Nanobody substitutions against a PadR family regulator

A histidine at the end of a helix, with a glutamate beside it, marks this site on a PadR family transcriptional regulator from Faecalibaculum rodentium. All structures here are computed, and every effect described rests on a model's assessment of the interface, with nothing measured.

Target sequence: MYENDLPLTESMFYILLALHEPRHGYAITQAVEQMTCSRVKLGAGTLYGALKTMQKKGWIEPCGEAPGSRGKKEYRLTREGSEVFEAETERMKEALKNAERVL

Starting nanobody: QVQLQESGGGLVQPGGSLRLSCAASGRTDGTISMSWFRQAPGKEREFVAVAIVAVGLTFYADSVQGRFTVSRDDAKNTVYLQMNSLKPEDTAVYYCAIRAPDGPRSLYTYWGQGTQVTVSS

This is the structural model for those sequences.
Amino acid sequence: MYENDLPLTESMFYILLALHEPRHGYAITQAVEQMTCSRVKLGAGTLYGALKTMQKKGWIEPCGEAPGSRGKKEYRLTREGSEVFEAETERMKEALKNAERVL
Amino acid sequence: QVQLQESGGGLVQPGGSLRLSCAASGRTDGTISMSWFRQAPGKEREFVAVAIVAVGLTFYADSVQGRFTVSRDDAKNTVYLQMNSLKPEDTAVYYCAIRAPDGPRSLYTYWGQGTQVTVSS
């Protein structure tokens, strides 16, 4: 269903993963570093460029500012974003299964 | 469409442990995440922990990392929060939340009623 959108970049994959809970941009970076043991470190330009692209694709959307957030934007996954994430995980499972035929 | 019932709150001494449960009923298929939030008196509701369904991954707020563990029992449609090494600053009403489809294009956050946790000497 999302074949023209796959594969995702590594940055997009981990940002979508982190946004299974709504987060502002810095919190996204922290979650991605934690889950990848600091292998993936998103600079601000890379982060906000990817957020802009994925928002344009309809995979994420800004959500309401929490009181006291001091104007920090939070982002959340849309249903389309959750579906494209799941499609990418299935693509990776297939790739791994095929690779194991020669290992 | 989704109803959440928290339980397991109570009074505990510093250093103690509690296990919260949140049973989900109704249309829970398609759930993408199950979360815990807390709200102390006079403060904003804050994120505590989340379990991400598709990949079985969990995340925690920095303030609870290493002390709290979120887990799921899919057979019971239940998410748990194991809280160890409790501190007075963990005192709050704890809320369960799930994000799930609500219509063909929408995701919605469903909230429980909350359960009180009090950590006091």
């Amino acid at each position: 269903m999302y074949e023209n959108d796959l594969p995702l970049t590594e940055s997009m994959f981990y940002i979508l993963l982190a946004l299974h809970e709504p987060r502002h941009g810095y919190a996204i970076t922290q979650a991605v570093e934690q889950m990848t043991c600091s292998r993936v470190k998103l600079g601000a330009g890379t982060l906000y460029g990817a957020l802009k692209t994925m928002q344009k694709k309809g995979w994420i959307e800004p959500c309401g500012e929490a009181p006291g957030s001091r104007g920090k934007k939070e982002y959340r996954l849309t249903r389309e974003g959750s579906e494209v994430f799941e499609a990418e995980t299935e693509r990776m499972k297939e790739a791994l299964k095929n690779a194991e035929r020669v290992l | 469409q989704v109803q959440l019932q928290e339980s397991g709150g109570g009074l505990v001494q510093p250093g103690g442990s509690l296990r919260l449960s949140c049973a989900a009923s109704g249309r829970t298929d398609g759930t993408i995440s199950m979360s815990w939030f807390r709200q102390a008196p006079g403060k904003e509701r804050e994120f505590v922990a989340v379990a991400i369904v598709a990949v079985g991954l969990t995340f925690y707020a920095d303030s609870v990392q290493g002390r709290f563990t979120v887990s799921r029992d899919d057979a019971k449609n239940t998410v748990y929060l194991q809280m160890n090494s409790l501190k007075p600053e963990d005192t709050a009403v704890y809320y369960c939340a799930i994000r799930a489809p609500d219509g063909p294009r929408s995701l919605y956050t469903y909230w429980g009623q909350g359960t009180q946790v009090t950590v006091s000497s």

Residues are numbered sequentially along each chain, without an antibody numbering scheme. At the start, the binder's CDR1 touches target His20, while its framework helps enclose the neighbouring Glu21. CDR2 covers the target's hydrophobic Leu17, Met35 and Phe85, and CDR3 reaches Thr78 and Arg79. Each variant is built on and compared with the baseline, the best design so far.

Variant 1. What does V55L + F59G + R99A + S106E do across CDR2 and CDR3? Result: predicted affinity falls sharply. No reliable binding position emerges, so only the old contacts are known. Binder Val55 rests on target Phe85, and Phe59 on target Met35, which glycine has no side chain to cover. Removing binder Arg99 from near target Arg76 should ease repulsion, but any benefit is hidden.

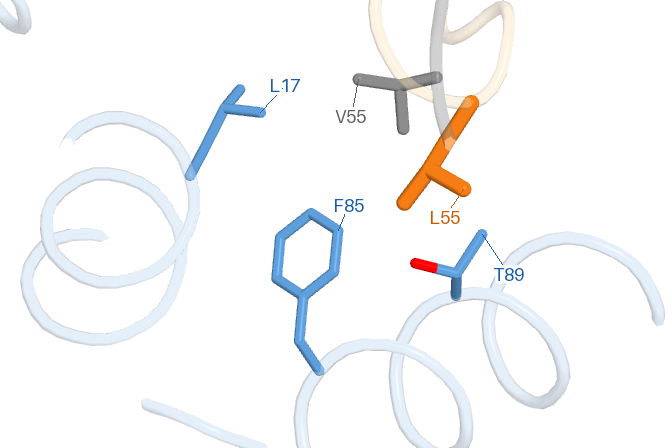
V55L beside target Leu17, Phe85 and Thr89, with the old side chain gray, the new one orange and target residues blue. Only one of the repeated predictions is pictured each time, with dashes for its possible hydrogen bonds; the description keeps to bonds found in a majority of the models.

Variant 2. How does S33G + S106N fare? Result: the modelled interaction gets much weaker, and the model cannot place the binder with confidence. In the baseline, Ser33 hydrogen-bonds to the backbone of target His20, while Ser106 only grazes target Arg79. Losing the Ser33 hydroxyl is a plausible cause, though untested alone.

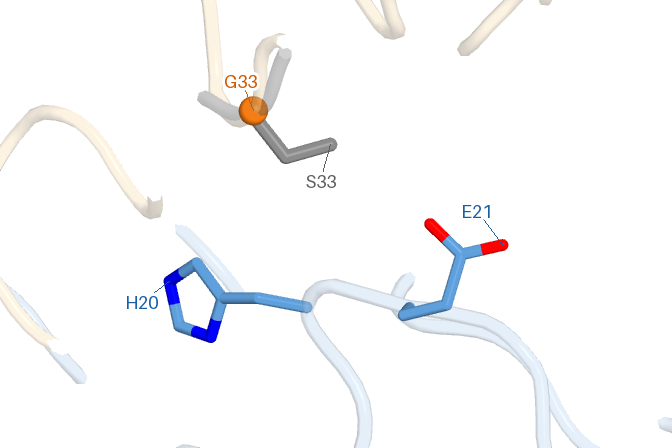
S33G, overlaid on the baseline pose, near target His20 and Glu21.

Variant 3. What follows from S35T + A54L + F59T + P101G? Result: a large drop in predicted affinity, with an uncertain pose. Each substitution alters a contact: binder Ser35 hydrogen-bonds to target Glu21, and Ala54, Phe59 and Pro101 lie against target Phe85, Met35 and Arg79 respectively. Threonine offers less nonpolar surface than phenylalanine, and glycine may loosen CDR3.

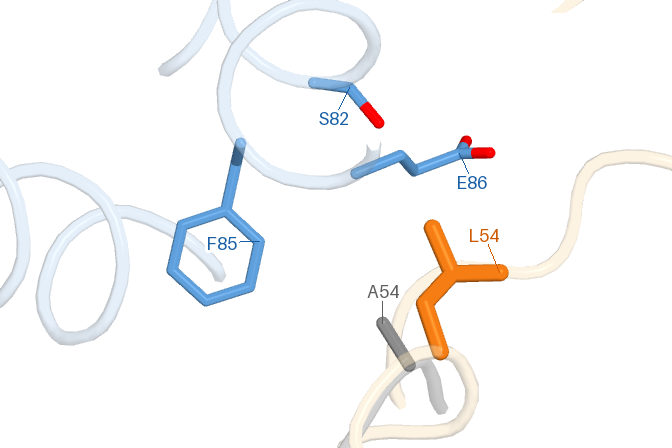
A54L with target Ser82, Phe85 and Glu86.

Variant 4. What happens with P101D + L107D in CDR3? Result: the modelled interaction weakens greatly, leaving no dependable pose. Both original residues press against target Arg79, and binder Leu107 also meets target Thr78. Aspartates might seem natural partners for arginine, but this patch probably favours nonpolar contact with the arginine's long stem.

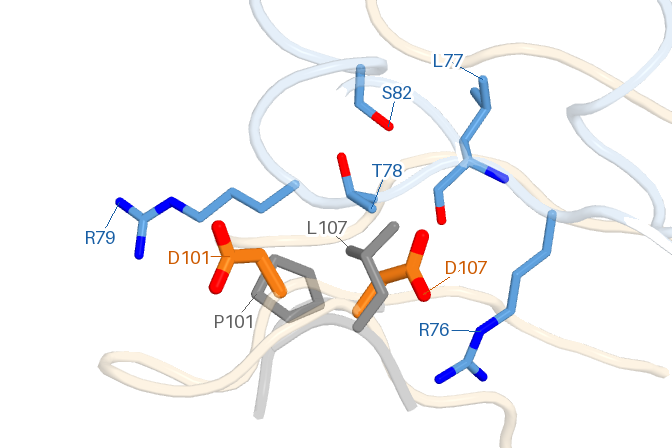
L107D and P101D beside the target stretch from Arg76 to Arg79.

Variant 5. Where does S35P + F59I + P104V + R105L lead? Result: predicted affinity is far lower, and the binder's placement is unresolved. Proline cannot reproduce binder Ser35's hydrogen bond to target Glu21 and may distort the strand. Isoleucine replaces the ring lying on target Met35, while binder Pro104 and Arg105 had only skimmed target Arg79.

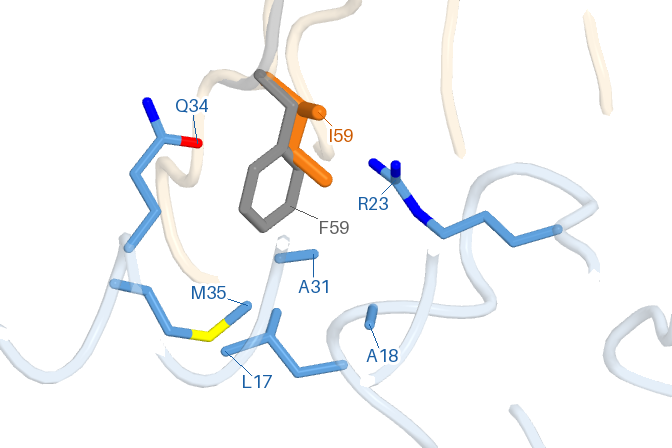
F59I, overlaid on the baseline pose, near target Ala31, Gln34 and Met35.

Variant 6. What is the effect of I52L + R105L? Result: the modelled interaction becomes far weaker, with no trustworthy pose. Binder Ile52 sits against target Leu17 and His20. Leucine is equally large but branches differently, so shape may matter here, although the change at binder position 105 could also be responsible.

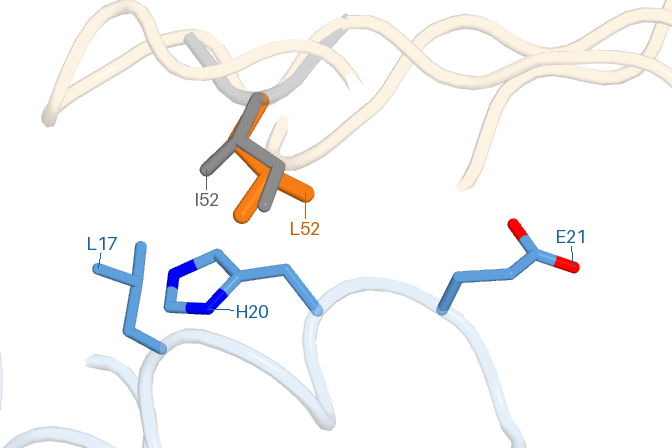
I52L, overlaid on the baseline pose, with target Leu17, His20 and Glu21.

Variant 7. How does the binder respond to I32W + F59Y? Result: predicted affinity drops steeply, and the complex is no longer modelled confidently. Tryptophan adds considerable bulk where binder Ile32 touches target His20, and tyrosine adds a hydroxyl to the ring on target Met35. Either could disturb the fit.

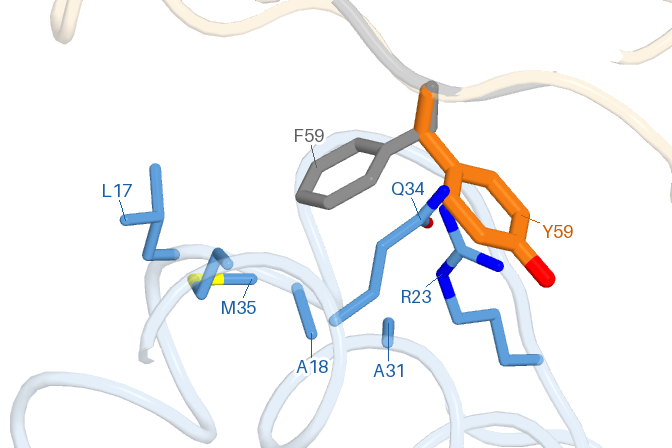
F59Y, overlaid on the baseline pose, near target Arg23, Gln34 and Met35.

Variant 8. What comes of S33A + V50A + I52R + V55D? Result: a much weaker modelled interaction, without a settled pose. The alanines remove the hydroxyl bonded to target His20 and trim the side chain on target Glu21. Binder positions 52 and 55 become charged where they faced target Leu17 and Phe85, probably a poor match for those nonpolar surfaces.

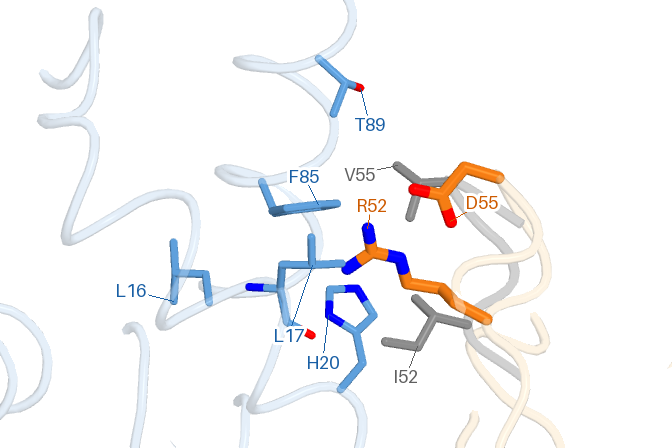
I52R and V55D, overlaid on the baseline pose, with target Leu17, His20 and Phe85.

Variant 9. What does A54S + G56D do in CDR2? Result: predicted affinity is essentially unchanged, and the starting design remains the baseline. Binder position 54 trades contact with target Phe85 for Glu86, and position 56 makes no lasting contact as either residue. This turn appears to tolerate polar side chains.

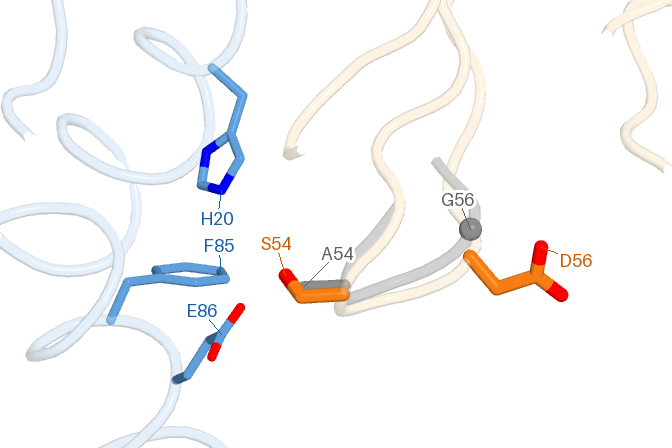
A54S and G56D near target His20, Phe85 and Glu86.

Variant 10. How does A54K + F59W + R99L + R105H compare? Result: predicted affinity rises, and this becomes the baseline. Binder Trp59 keeps the contact with target Met35, spreads onto Ala31 and Gln34, and hydrogen-bonds to Gln34, as binder Asp62 now does too. Leu99 settles on target His20, replacing an arginine that touched target Pro22 and sat near the like-charged Arg76. Binder His105 forms a backbone-to-backbone hydrogen bond with target Arg79, and both touches and hydrogen-bonds to Glu80. Lys54 moves from target Phe85 to the oppositely charged Glu86. Binder Ile32 and Ile52 lose target His20 and Leu17 respectively. Broader contact and less repulsion probably outweigh those losses, but no single substitution can be credited.

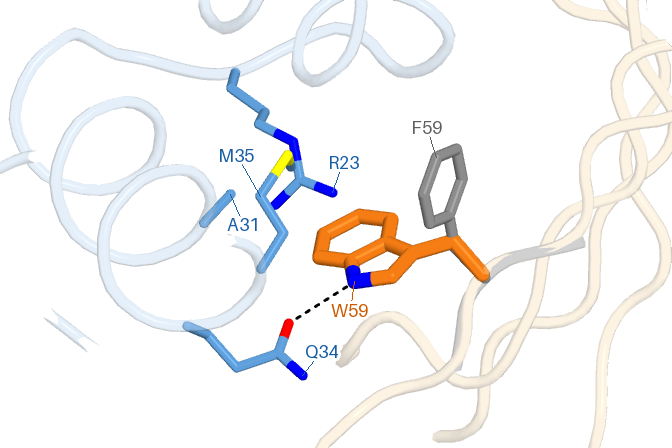
F59W, with the old binder overlaid on the new pose, near target Ala31, Gln34 and Met35.

Variant 11. What changes with V50L + S106T? Result: the modelled interaction gets stronger, and both substitutions are carried forward. Binder Val50 had come to merely brush target Glu21, whereas the longer leucine reaches target His20. Thr106 stays peripheral, close to target Glu61, Arg76 and Arg79, so the added contact with the histidine is the likelier explanation.

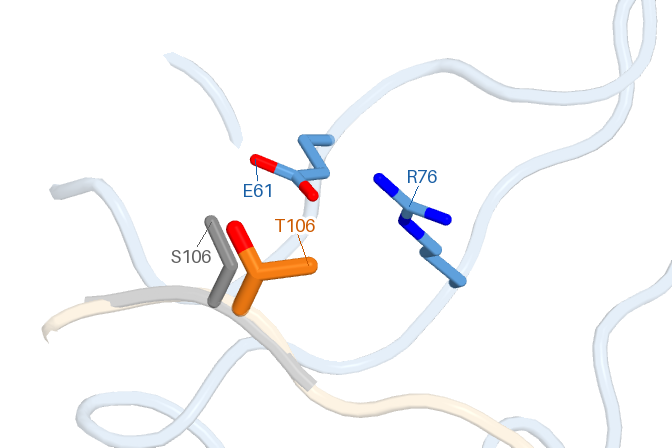
S106T near target Glu61 and Arg76.

Variant 12. What about I32V + L50V + W59F + H105R? Result: predicted affinity falls. Binder Val50 no longer reaches target His20. Val32 stays on target Ser82 and Phe59 on target Met35, while binder Arg105 keeps the backbone bond to target Arg79 and forms a salt bridge with Glu80. That charge pair does not rescue the variant, and the gap at His20 may explain the loss.

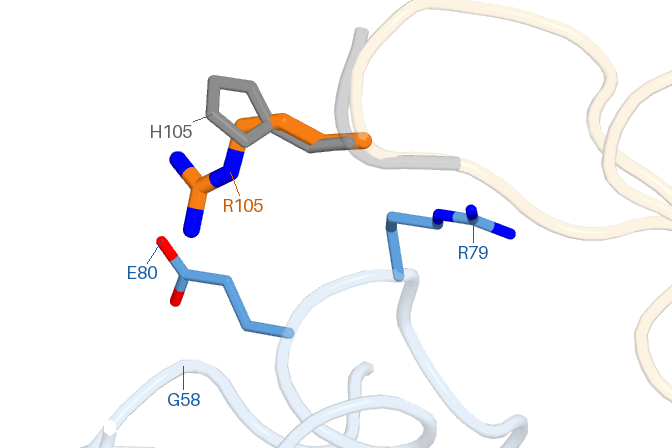
H105R with target Arg79 and Glu80.

Variant 13. How does I32T + L50F + L99W + T109N turn out? Result: the modelled interaction is far weaker, and no pose is convincing. Both binder leucines on target His20 become larger aromatics, which may crowd it. The other substitutions put polar side chains where the binder touched target Ser82 and grazed Pro22.

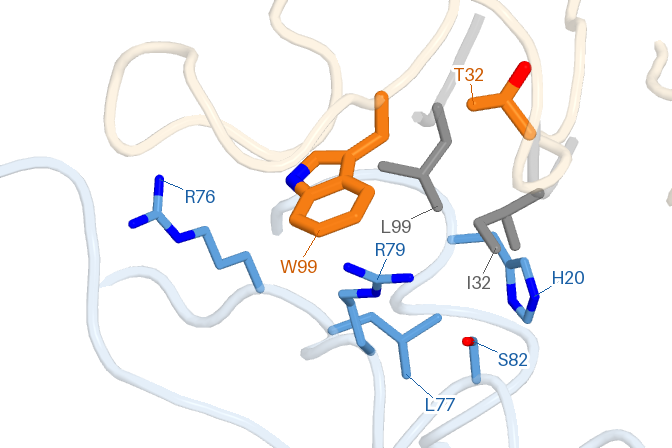
L99W and I32T, overlaid on the baseline pose, near target His20, Arg79 and Ser82.

Variant 14. What does V55I + L99V bring? Result: predicted affinity declines. The shorter binder Val99 scarcely reaches target His20. Binder Ile55 keeps target Thr89 and gains Phe85, but loses Val55's contact with target Glu86 and its backbone hydrogen bond to Lys93. Binder Phe47 gains target Glu21 and Lys54 forms a salt bridge with target Glu86, apparently too little to compensate.

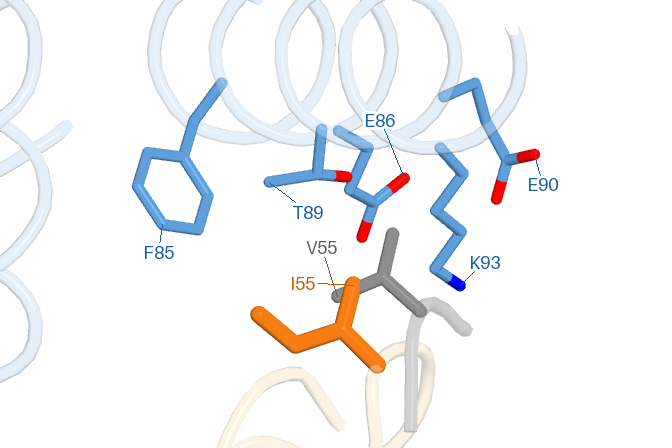
V55I among target Phe85, Glu86, Thr89 and Lys93.

Variant 15. What follows from L57M + G103Q + P104A + L107I? Result: the modelled interaction weakens markedly. Binder Met57 stays on target Phe85, but CDR3 loses much of its hold. Gln103 lacks glycine's backbone hydrogen bond to target Arg79, Ala104 makes no lasting contact, and Ile107 loses target Leu77. Even the unchanged His105 lets go of target Arg79 and Glu80, suggesting that the loop has changed shape.

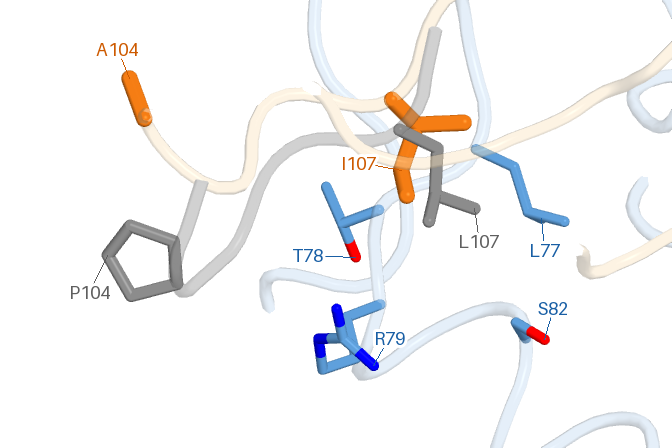
L107I and P104A beside target Leu77, Thr78 and Arg79.

Variant 16. Where does S33E + L57F + G103D + L107Q leave the design? Result: predicted affinity plunges, and the binder's position is uncertain. Polar glutamine replaces the leucine lying along target Leu77 to Arg79, and aspartate replaces the glycine bonded to Arg79. The binder also gains a charge near target His20 and bulk at target Phe85, so several causes are possible.

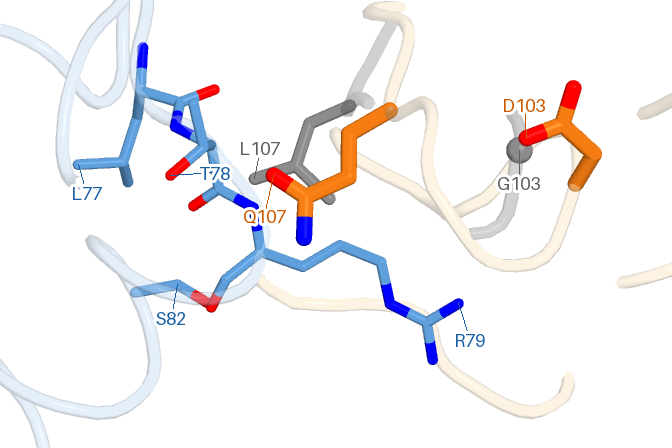
L107Q and G103D, overlaid on the baseline pose, with target Leu77, Thr78 and Arg79.

Variant 17. What is the effect of L50I + I52V + L99T + H105W? Result: a far weaker modelled interaction, lacking any reliable pose. The binder side chains at 50, 52 and 99, all on target His20, become shorter or differently branched and may no longer enclose it. Tryptophan also replaces the histidine bonded to target Glu80.

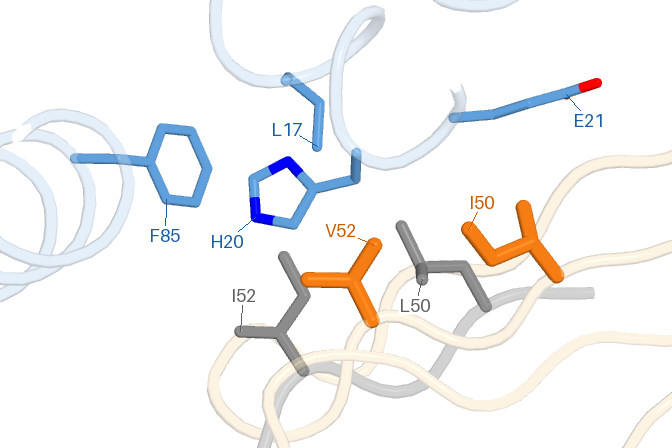
I52V and L50I near target Leu17, His20 and Phe85.

Variant 18. How does T31I + M34G + L57I + D102G fare? Result: predicted affinity rises, making this the baseline. Binder positions 31, 34 and 102 have no lasting target contact before or after, and Ile57 lies on target Phe85 as leucine did. Binder Trp59 shows its hydrogen bond to target Gln34 again, while Ile32 leaves target Ser82. These contacts do not clearly explain the gain, which may come from altered loop shape.

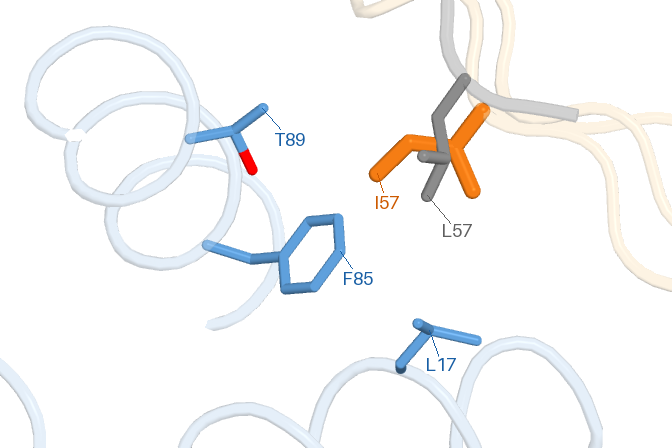
L57I with target Leu17, Phe85 and Thr89.

Variant 19. What happens with S33Y + L50I? Result: the modelled interaction gets much weaker. Binder Tyr33 touches target His20 and hydrogen-bonds to its backbone, where serine had become marginal, but Ile50 now hardly reaches that histidine. Binder Ile52 loses target Phe85, and Trp59 loses target Gln34. A local gain seems to come with a poorer fit across CDR2.

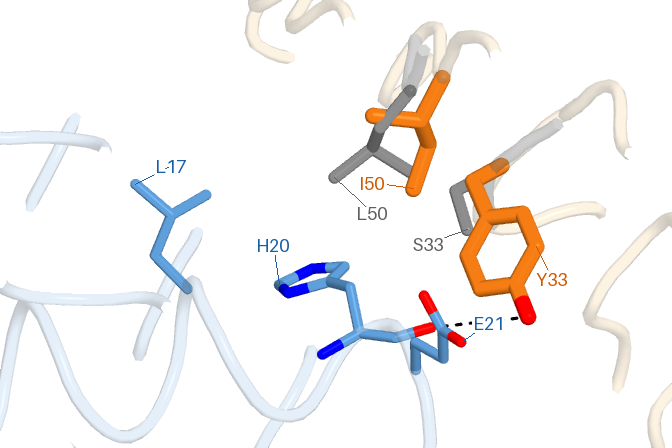
S33Y and L50I near target Leu17, His20 and Glu21.

The best design is variant 18, which accumulates the substitutions of variants 10, 11 and 18. Its interface is confidently modelled, and its predicted affinity is far above the starting design's.

Final nanobody: QVQLQESGGGLVQPGGSLRLSCAASGRTDGIISGSWFRQAPGKEREFVALAIVKVGITWYADSVQGRFTVSRDDAKNTVYLQMNSLKPEDTAVYYCAILAPGGPHTLYTYWGQGTQVTVSS

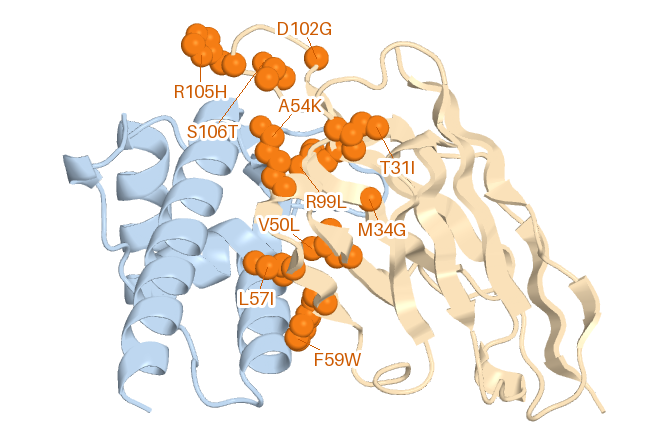
The final complex, with the target pale blue, the binder pale orange and side chains that differ from the start as orange spheres.

What does this target want from a binder? The predictions favour aliphatic side chains of the right reach around target His20: Leu50, Ile52 and Leu99. Next door, binder Ser35 supplies a hydroxyl and Phe37 a ring for target Glu21. At target Gln34 and Met35, they favour Trp59, a broad ring that can also donate a hydrogen bond, supported by binder Asp62 and the backbone of Tyr60. The target helix from Phe85 to Lys93 suits the branched Ile52, Val55 and Ile57, with binder Lys54 by target Glu86. Along target Leu77 to Glu80, the preferred CDR3 has nonpolar Pro101 and Leu107, with Gly103 and His105 making backbone hydrogen bonds and His105 also engaging Glu80.

The predictions argue against shortening, enlarging or rebranching the side chains around target His20, and against replacing binder Ser33 or Gly103. They also disfavour small residues at binder position 59, charges at 52 and 55, and polar residues at 107. Because every variant combines substitutions, these preferences are inferences from the pattern as a whole.